An arginine on one strand of AP-1 complex subunit gamma-1 isoform X1, from Zeugodacus cucurbitae, gave this site its character. In the starting model, an antibody Fv paired its charge with a glutamate and laid an isoleucine and a tyrosine against it.

Target sequence: MDRNPQGPILTVLNKNDLLVQLVPVRRNDHLQIFMTTTNNSPTTLEEYICQAAVPRAFSLQMLSPSAMVLPPGGVITQELRVVSTSNAILRMRLRILYTVDGQLVVEQTEVTGFPDAALE

Starting Fv: VH: QVQLVQSGAEVRKPGASVKVSCKASGYTFTDYIMHWVRQAPGQGLEWMGWIIPENGETKYAQKFEGWVTMTRDTSISTVYMELSRSRSDDTAVYYCARVTSPLGPGVTVSDGMGVWGQGTAVTVSS VL: QSALTQPPSVSVAPGQTATITCGGNNIGKKIIDWFQQKPGQAPVLVVYEFGNRASGIPERFSDSNSGTTATLTISRVEAGDEADYYCQVNNYNEDTRVFGGGTKLTVL

Computed backbone of the complex, before any changes:
Amino acid sequence: MDRNPQGPILTVLNKNDLLVQLVPVRRNDHLQIFMTTTNNSPTTLEEYICQAAVPRAFSLQMLSPSAMVLPPGGVITQELRVVSTSNAILRMRLRILYTVDGQLVVEQTEVTGFPDAALE
Amino acid sequence: QVQLVQSGAEVRKPGASVKVSCKASGYTFTDYIMHWVRQAPGQGLEWMGWIIPENGETKYAQKFEGWVTMTRDTSISTVYMELSRSRSDDTAVYYCARVTSPLGPGVTVSDGMGVWGQGTAVTVSS
Amino acid sequence: QSALTQPPSVSVAPGQTATITCGGNNIGKKIIDWFQQKPGQAPVLVVYEFGNRASGIPERFSDSNSGTTATLTISRVEAGDEADYYCQVNNYNEDTRVFGGGTKLTVL
Repeated sequence: MDRNPQGPILTVLNKNDLLVQLVPVRRNDHLQIFMTTTNNSPTTLEEYICQAAVPRAFSLQMLSPSAMVLPPGGVITQELRVVSTSNAILRMRLRILYTVDGQLVVEQTEVTGFPDAALE
Repeated sequence: QVQLVQSGAEVRKPGASVKVSCKASGYTFTDYIMHWVRQAPGQGLEWMGWIIPENGETKYAQKFEGWVTMTRDTSISTVYMELSRSRSDDTAVYYCARVTSPLGPGVTVSDGMGVWGQGTAVTVSS
Repeated sequence: QSALTQPPSVSVAPGQTATITCGGNNIGKKIIDWFQQKPGQAPVLVVYEFGNRASGIPERFSDSNSGTTATLTISRVEAGDEADYYCQVNNYNEDTRVFGGGTKLTVL
């Protein structure tokens, strides 16, 4: 069974030693997106949350992240699924939230470069 | 009910400071980003900046850097915007505006400025 | 903050379709919000973040972006739609926003 996606890797945030990457994979009836968040800092990140927004022409489902605590060198994985109702080009806004030493950090980015999410 | 209630009209002479407040109710104050927008008489809307009430982080439009200070008091669910040295061309109505979706788990469809205060008229004249 | 170009006014007959444009560099790649403002009132969010309609906004309000132009479309215009309309760019990578100059919609 092929469980290793073969989409282009999109680096969507690389800041404060936090690396967020998306790997989109075209499926028959949706776009599957594998998100990884890697903590390259020496500190533990807590209360990890990802928020996302997509255009109205798309439907977004966010599955649960693998964890909400991210120790140094740790990785959180999270799957997103996108279904298109039109031929629009997918764009996504991401917001990553976490706590370091009791202080909230908020990071935002816009993501482009997705393959076509339109259904056949 | 979600409300943003702003302080009353202000009149100042040029060079004086002015501080406008925006009191939030009906929601968890620290969960939402708050923006400030102004509108000079007969003019369009001008974005001034935002504050994250939970941590106090701010961002200002470049023209307001060094002139405007945004703060909050989480104990009374209130944000503030202060002009440190007002000029006559700072005469405007000043609005606070909250984003529509909270900072938190799950999908968000909105970072639009969906909830607005009633506005505070600030007049700066000699 | 006049980097976004809107026509100063648009006139339309009741029942017809109004289009309000917002021009700027790379606008088709940017997130655009639209606001309605009636005299003496605070602005009201109409369409935001990739074409989502705000609560209470009828389906006859829609938007589109391409190239250098964003467009707010109001079909079956009613007298109550007479207002000023502003576009706003959300620059998430820079954590900033910019309003257009505004368009006065007159319903004749």

All structures here were computed, and every verdict on binding was a prediction drawn from them, with nothing measured. Binder residues carry H: or L: for the heavy or light chain, and target residues have no prefix. Numbering runs sequentially along each chain rather than by an antibody scheme. Each variant was built from, and compared with, the best design so far, called the reference.

The first variant changed H:Glu54 to Gln, H:Val109 to Ile and L:Asn91 to Asp. H:Glu54 had rested on Leu104, H:Val109 in CDR-H3 had only grazed Ala53, and L:Asn91 had made no lasting contact. Predicted affinity increased, and this became the reference. H:Ile109 settled against Gln51, Ala52, Arg93, Leu94 and Arg95, with its backbone hydrogen-bonded to Arg93 and to the Ala52 backbone. Contacts at the other two positions were unchanged, so a better fit of the larger side chain between the strands was the likeliest explanation, though it was not tested alone.

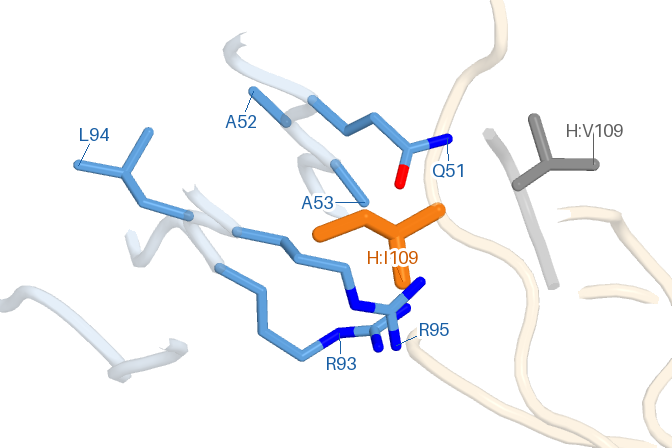
H:Val109 to Ile is shown among Gln51, Ala52, Arg93 and Arg95, with the old side chain gray, the new one orange and target residues blue. The close-ups each come from a single predicted structure, whose polar contacts are dashed; only those that persist from model to model count as bonds in the text.

The second variant changed H:Thr108 to Ala, L:Phe50 to Met and L:Asn93 to Met. The threonine had touched Ala53, the CDR-L2 phenylalanine had covered Val54, Pro55, Arg91 and Arg93, and the CDR-L3 asparagine had hydrogen-bonded to Thr109 and the Glu110 backbone. Predicted binding was reduced, and the reference stood. L:Met50 reached Ala53, Val54 and Pro55 but neither arginine, L:Met93 touched Thr109 without hydrogen bonds, and H:Ala108 only brushed Ala52. Methionine offers neither a flat ring nor an amide, and either loss could have mattered.

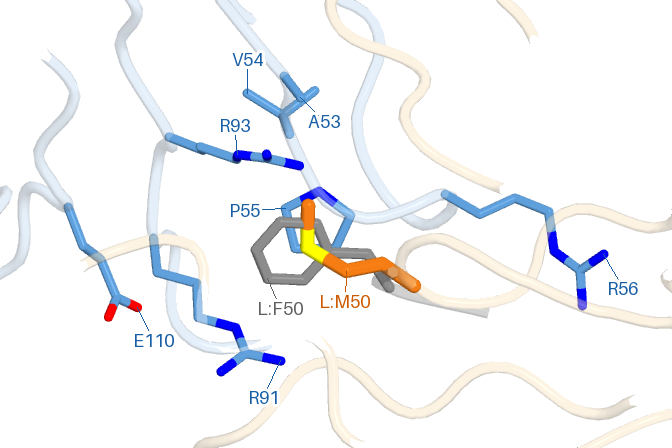
L:Phe50 to Met is shown with Ala53, Val54, Pro55, Arg91 and Arg93.

Next came H:Gln54 to Met, at the Leu104 contact, with L:Phe50 to Ile, where the ring had spanned Val54, Pro55, Arg91 and Arg93. By the model, this variant was far less likely to bind, and it was dropped. It could not be placed reliably on the target. A short, branched side chain may have been unable to cover the ring's patch, but the heavy-chain substitution could also have contributed.

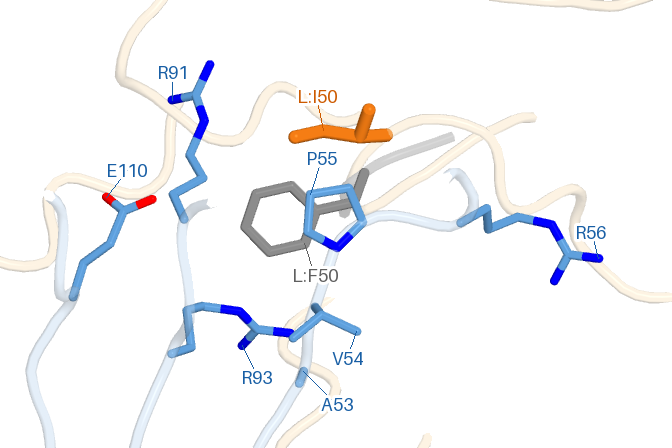
L:Phe50 to Ile is shown near Val54, Pro55, Arg91 and Arg93.

The fourth variant combined H:Thr108 to Gly with L:Lys29 to Glu. The threonine had leaned on Ala53, and the CDR-L1 lysine had hydrogen-bonded to Arg91 through its backbone. Predicted binding improved, and both substitutions were carried forward. L:Glu29 kept the backbone bond, while H:Gly108 made no stable contact and neighboring H:Ile109 took over Ala53. Reversing a positive charge near Arg91 may have helped, as may the freedom that glycine gives a loop.

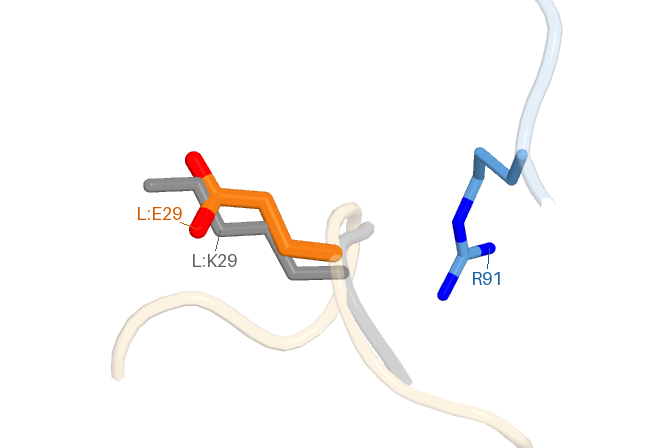
L:Lys29 to Glu is shown beside Arg91.

The fifth variant changed H:Gly104 to His, L:Asn93 to Tyr and L:Asp95 to Asn. The glycine backbone had hydrogen-bonded to Gln51, the asparagine to Thr109 and the Glu110 backbone, and the aspartate to Gln108. Predicted affinity decreased sharply, and none was kept. H:His104 and L:Asn95 preserved their positions' bonds, but L:Tyr93 merely skimmed Thr109, and L:Tyr92 lost its backbone bond to Glu110. As with methionine earlier, this suggested that the small amide of L:Asn93 suited the strand better than a bulkier group.

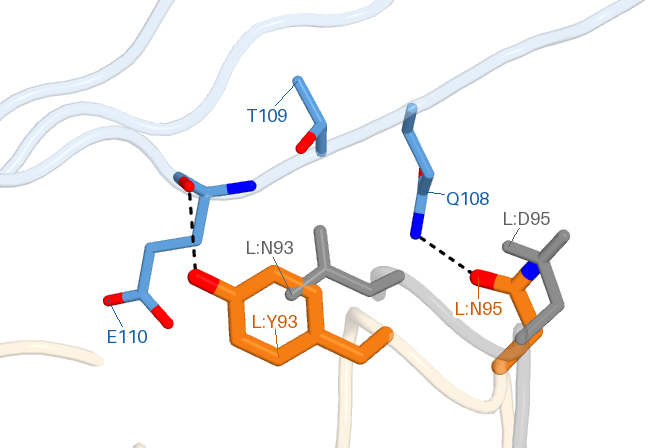
L:Asn93 to Tyr and L:Asp95 to Asn are shown along Gln108, Thr109 and Glu110.

The sixth variant changed H:Gly104 to Ser, H:Pro105 to Ser and L:Glu29 to Ser. The proline had lain against Ile49, while the glycine and glutamate had made backbone hydrogen bonds to Gln51 and Arg91, respectively. The model rated this variant more likely to bind, making it the reference. H:Ser104 largely let go of Gln51, but the backbones of H:Leu103, H:Ser105 and H:Gly106 all bonded to it, and H:Val107 paired with the Ala52 backbone. Removing proline's constraint plausibly let the loop wrap around the glutamine's amide. L:Ser29 kept the Arg91 bond, so a negative charge there appeared dispensable.

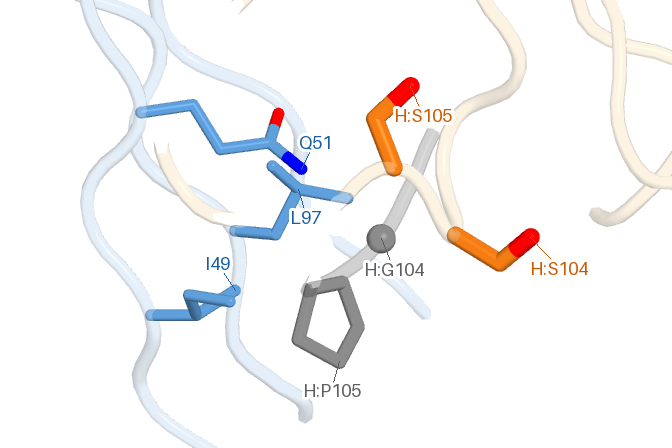
H:Gly104 to Ser and H:Pro105 to Ser are shown with Ile49, Gln51 and Leu97.

H:Leu103 to Gly was then paired with L:Phe50 to Tyr. The leucine had touched Leu97 as well as bonding to Gln51, and the phenylalanine had rested on Ala53, Val54, Pro55 and Arg91. Predicted binding was greatly reduced, leaving the reference in place. No dependable complex emerged. Glycine removed a hydrophobic side chain and tyrosine added a hydroxyl at a largely nonpolar patch, but their effects could not be separated.

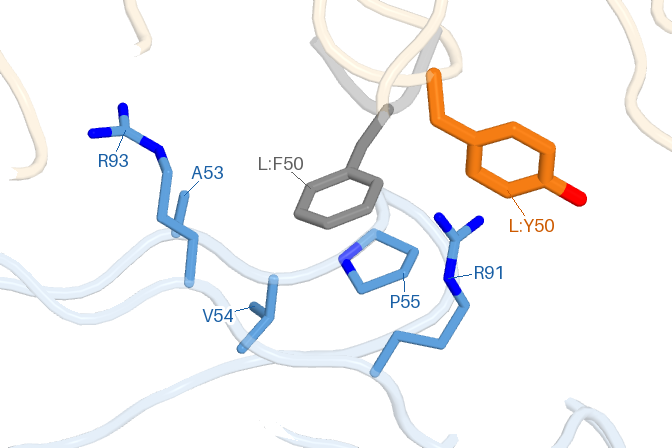
L:Phe50 to Tyr is shown near Ala53, Val54, Pro55 and Arg91.

The eighth variant introduced H:Gln54 to Lys and L:Tyr92 to Arg. The glutamine had contacted Leu104, and the tyrosine had lain across Arg93, Gln108 and Glu110, with a backbone bond to Glu110. A large decrease in predicted affinity ruled the pair out. The binding geometry was too uncertain to read, although added positive charge could have been unwelcome on this arginine-rich face, especially beside Arg93.

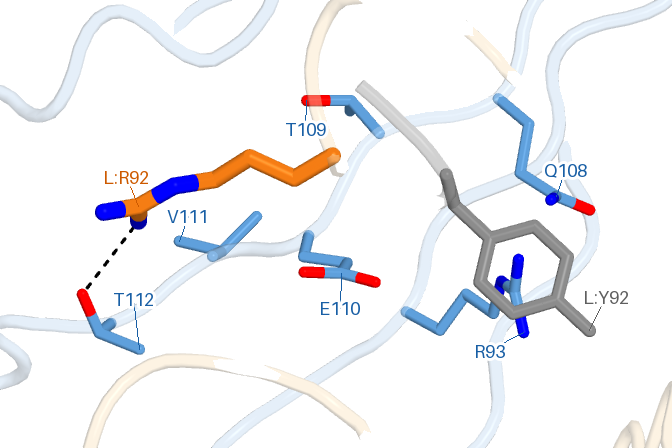
L:Tyr92 to Arg is shown with Arg93 and the stretch from Gln108 to Thr112.

The ninth variant changed L:Gly28 to Arg, L:Asp91 to Glu and L:Tyr92 to Thr. The glycine had just reached Arg91, the aspartate had sat near the similarly charged Glu110, and the tyrosine had bridged Arg93, Gln108 and Glu110. It was much less likely to bind, by the model, and was set aside. No trustworthy contacts were available. Loss of the tyrosine ring, shared with the previous variant, was one possible cause, and repulsion near Arg91 or Glu110 was another.

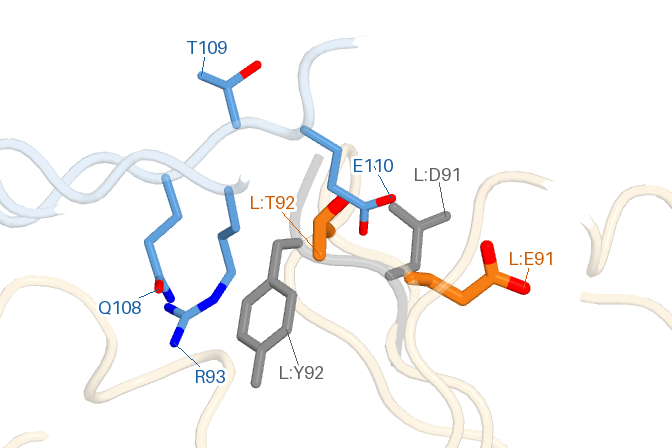
L:Tyr92 to Thr and L:Asp91 to Glu are shown near Arg93, Gln108, Thr109 and Glu110.

In the tenth variant, H:Leu103 to Tyr altered the residue touching Leu97 and Gln51, and L:Arg53 to Thr altered a glancing contact with Arg56. Predicted affinity decreased steeply, so the reference was retained. The model found no convincing placement. Alongside the glycine variant, this hinted that the space by Leu97 suited a medium-sized aliphatic side chain, though both tests included a second substitution.

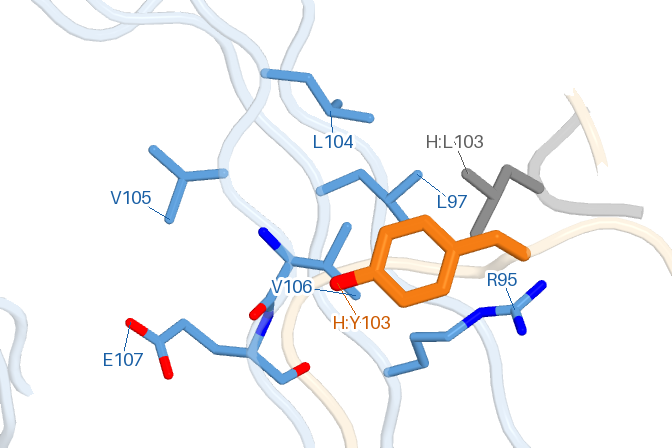
H:Leu103 to Tyr is shown among Arg95, Leu97, Leu104 and Val106.

The next substitutions were H:Val107 to Ser and L:Ile31 to Tyr. The valine had touched Met62 and paired with the Ala52 backbone, and the isoleucine had pressed against Arg93 and Glu110. Predicted binding was strongly reduced, and neither was adopted. Both new residues kept those contacts, and L:Tyr31 added Arg91. Elsewhere, however, backbone bonds from H:Pro102 to Arg95 and from H:Ile109 to Ala52 disappeared, and L:Glu49 no longer nestled against Arg93. The larger ring may have crowded the center of the interface and shifted its neighbors.

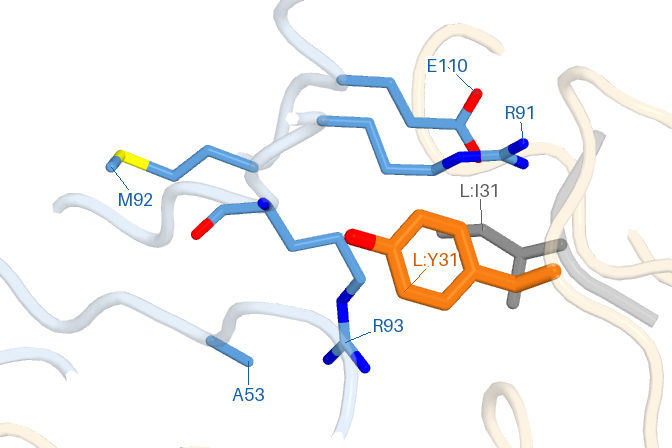
L:Ile31 to Tyr is shown with Arg91, Arg93 and Glu110.

The twelfth variant changed H:Ile52 to Val and L:Arg53 to Gly. The CDR-H2 isoleucine had met Val106, while the arginine had made only marginal contact with Arg56. The model judged it far less likely to bind, and it was discarded. Its position on the target was unresolved, and the modest contacts of the old residues did not explain so large an effect.

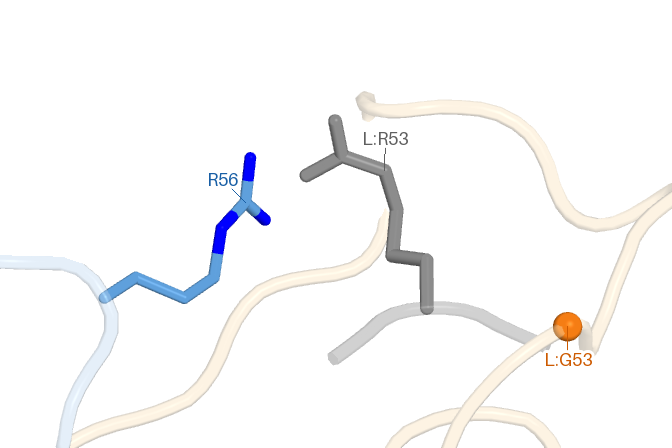
L:Arg53 to Gly is shown beside Arg56.

The thirteenth variant changed H:Ile52 to Leu, H:Ser110 to Ala and L:Phe50 to Trp. The isoleucine had contacted Val106, the serine had grazed Arg93, and the phenylalanine had covered Ala53, Val54, Pro55 and Arg91. Predicted binding was essentially unchanged, and the reference stayed. L:Trp50 held the same patch and extended to Met92 and Arg93, while H:Leu52 only brushed Leu104 and Val106, and H:Ala110 remained peripheral. A larger ring seemed to be tolerated, with any gain perhaps offset by looser contact at Val106 and the loss of the bond from L:Asp95 to Gln108.

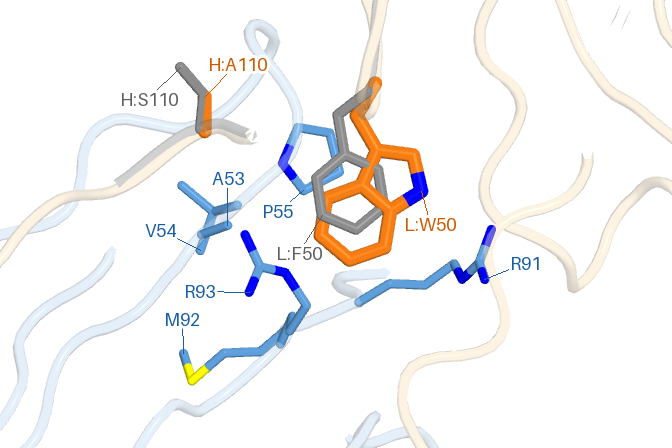
L:Phe50 to Trp and H:Ser110 to Ala are shown with Ala53 through Pro55 and Arg91 through Arg93.

The fourteenth variant combined H:Pro102 to Ser with L:Phe50 to Pro. The H:Pro102 backbone had bonded to Arg95, and the phenylalanine had occupied its patch from Ala53 to Pro55 and Arg91. Predicted affinity decreased greatly, and the pair was rejected. L:Pro50 had no sustained contact, H:Ser102 bonded to Gln51 instead, and CDR-H3 lost the bonds from H:Gly106 to Gln51 and from H:Val107 to Ala52. Both the vacated patch and the rearranged loop probably contributed.

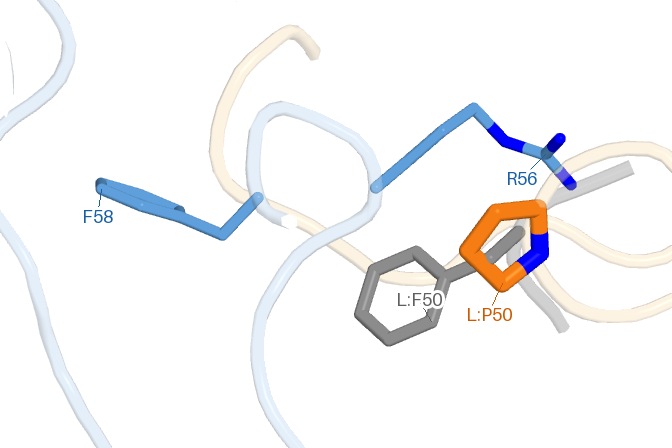
L:Phe50 to Pro is shown with Arg56 and Phe58.

The sixth variant was therefore the best overall, with predicted binding greatly improved over the start. Its net substitutions were H:Glu54 to Gln, H:Gly104 to Ser, H:Pro105 to Ser, H:Thr108 to Gly, H:Val109 to Ile, L:Lys29 to Ser and L:Asn91 to Asp, and its interface was modeled with confidence.

Final Fv: VH: QVQLVQSGAEVRKPGASVKVSCKASGYTFTDYIMHWVRQAPGQGLEWMGWIIPQNGETKYAQKFEGWVTMTRDTSISTVYMELSRSRSDDTAVYYCARVTSPLSSGVGISDGMGVWGQGTAVTVSS VL: QSALTQPPSVSVAPGQTATITCGGNNIGSKIIDWFQQKPGQAPVLVVYEFGNRASGIPERFSDSNSGTTATLTISRVEAGDEADYYCQVNDYNEDTRVFGGGTKLTVL

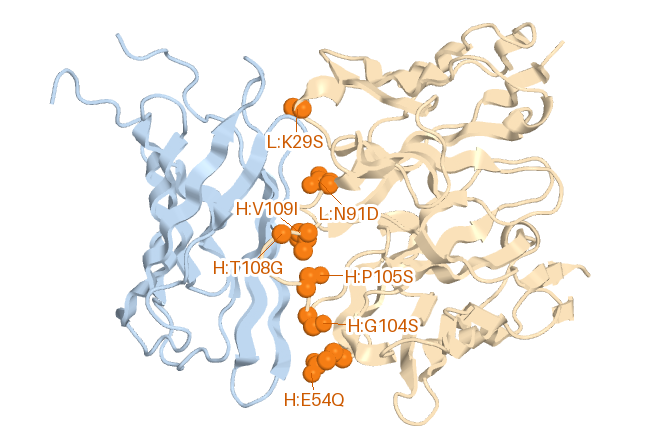
The whole final complex is shown with the target pale blue, the binder pale orange and the side chains that differ from the start as orange spheres.

The predictions favored a CDR-H3 that met Gln51 and Ala52 with its backbone, using small residues at H:104, H:105 and H:108, an isoleucine at H:109 between the strands, and a leucine at H:103 against Leu97. On the light chain, they favored phenylalanine or tryptophan at L:50 over Ala53 to Pro55, a compact hydrophobic residue at L:31 and a tyrosine at L:92 against Arg93 and Glu110, and an asparagine at L:93 to bond with Thr109 and Glu110. The salt bridges from L:Glu49 to Arg93 and from H:Asp111 to Arg95 appeared in both the starting and final designs but were never probed by substitution. Since every variant carried several substitutions, these preferences remained inferences. The model disfavored variants that removed the ring at L:50 or L:92, enlarged L:31 or L:93, replaced H:Leu103 or L:Arg53, or brought more positive charge toward the target's arginines.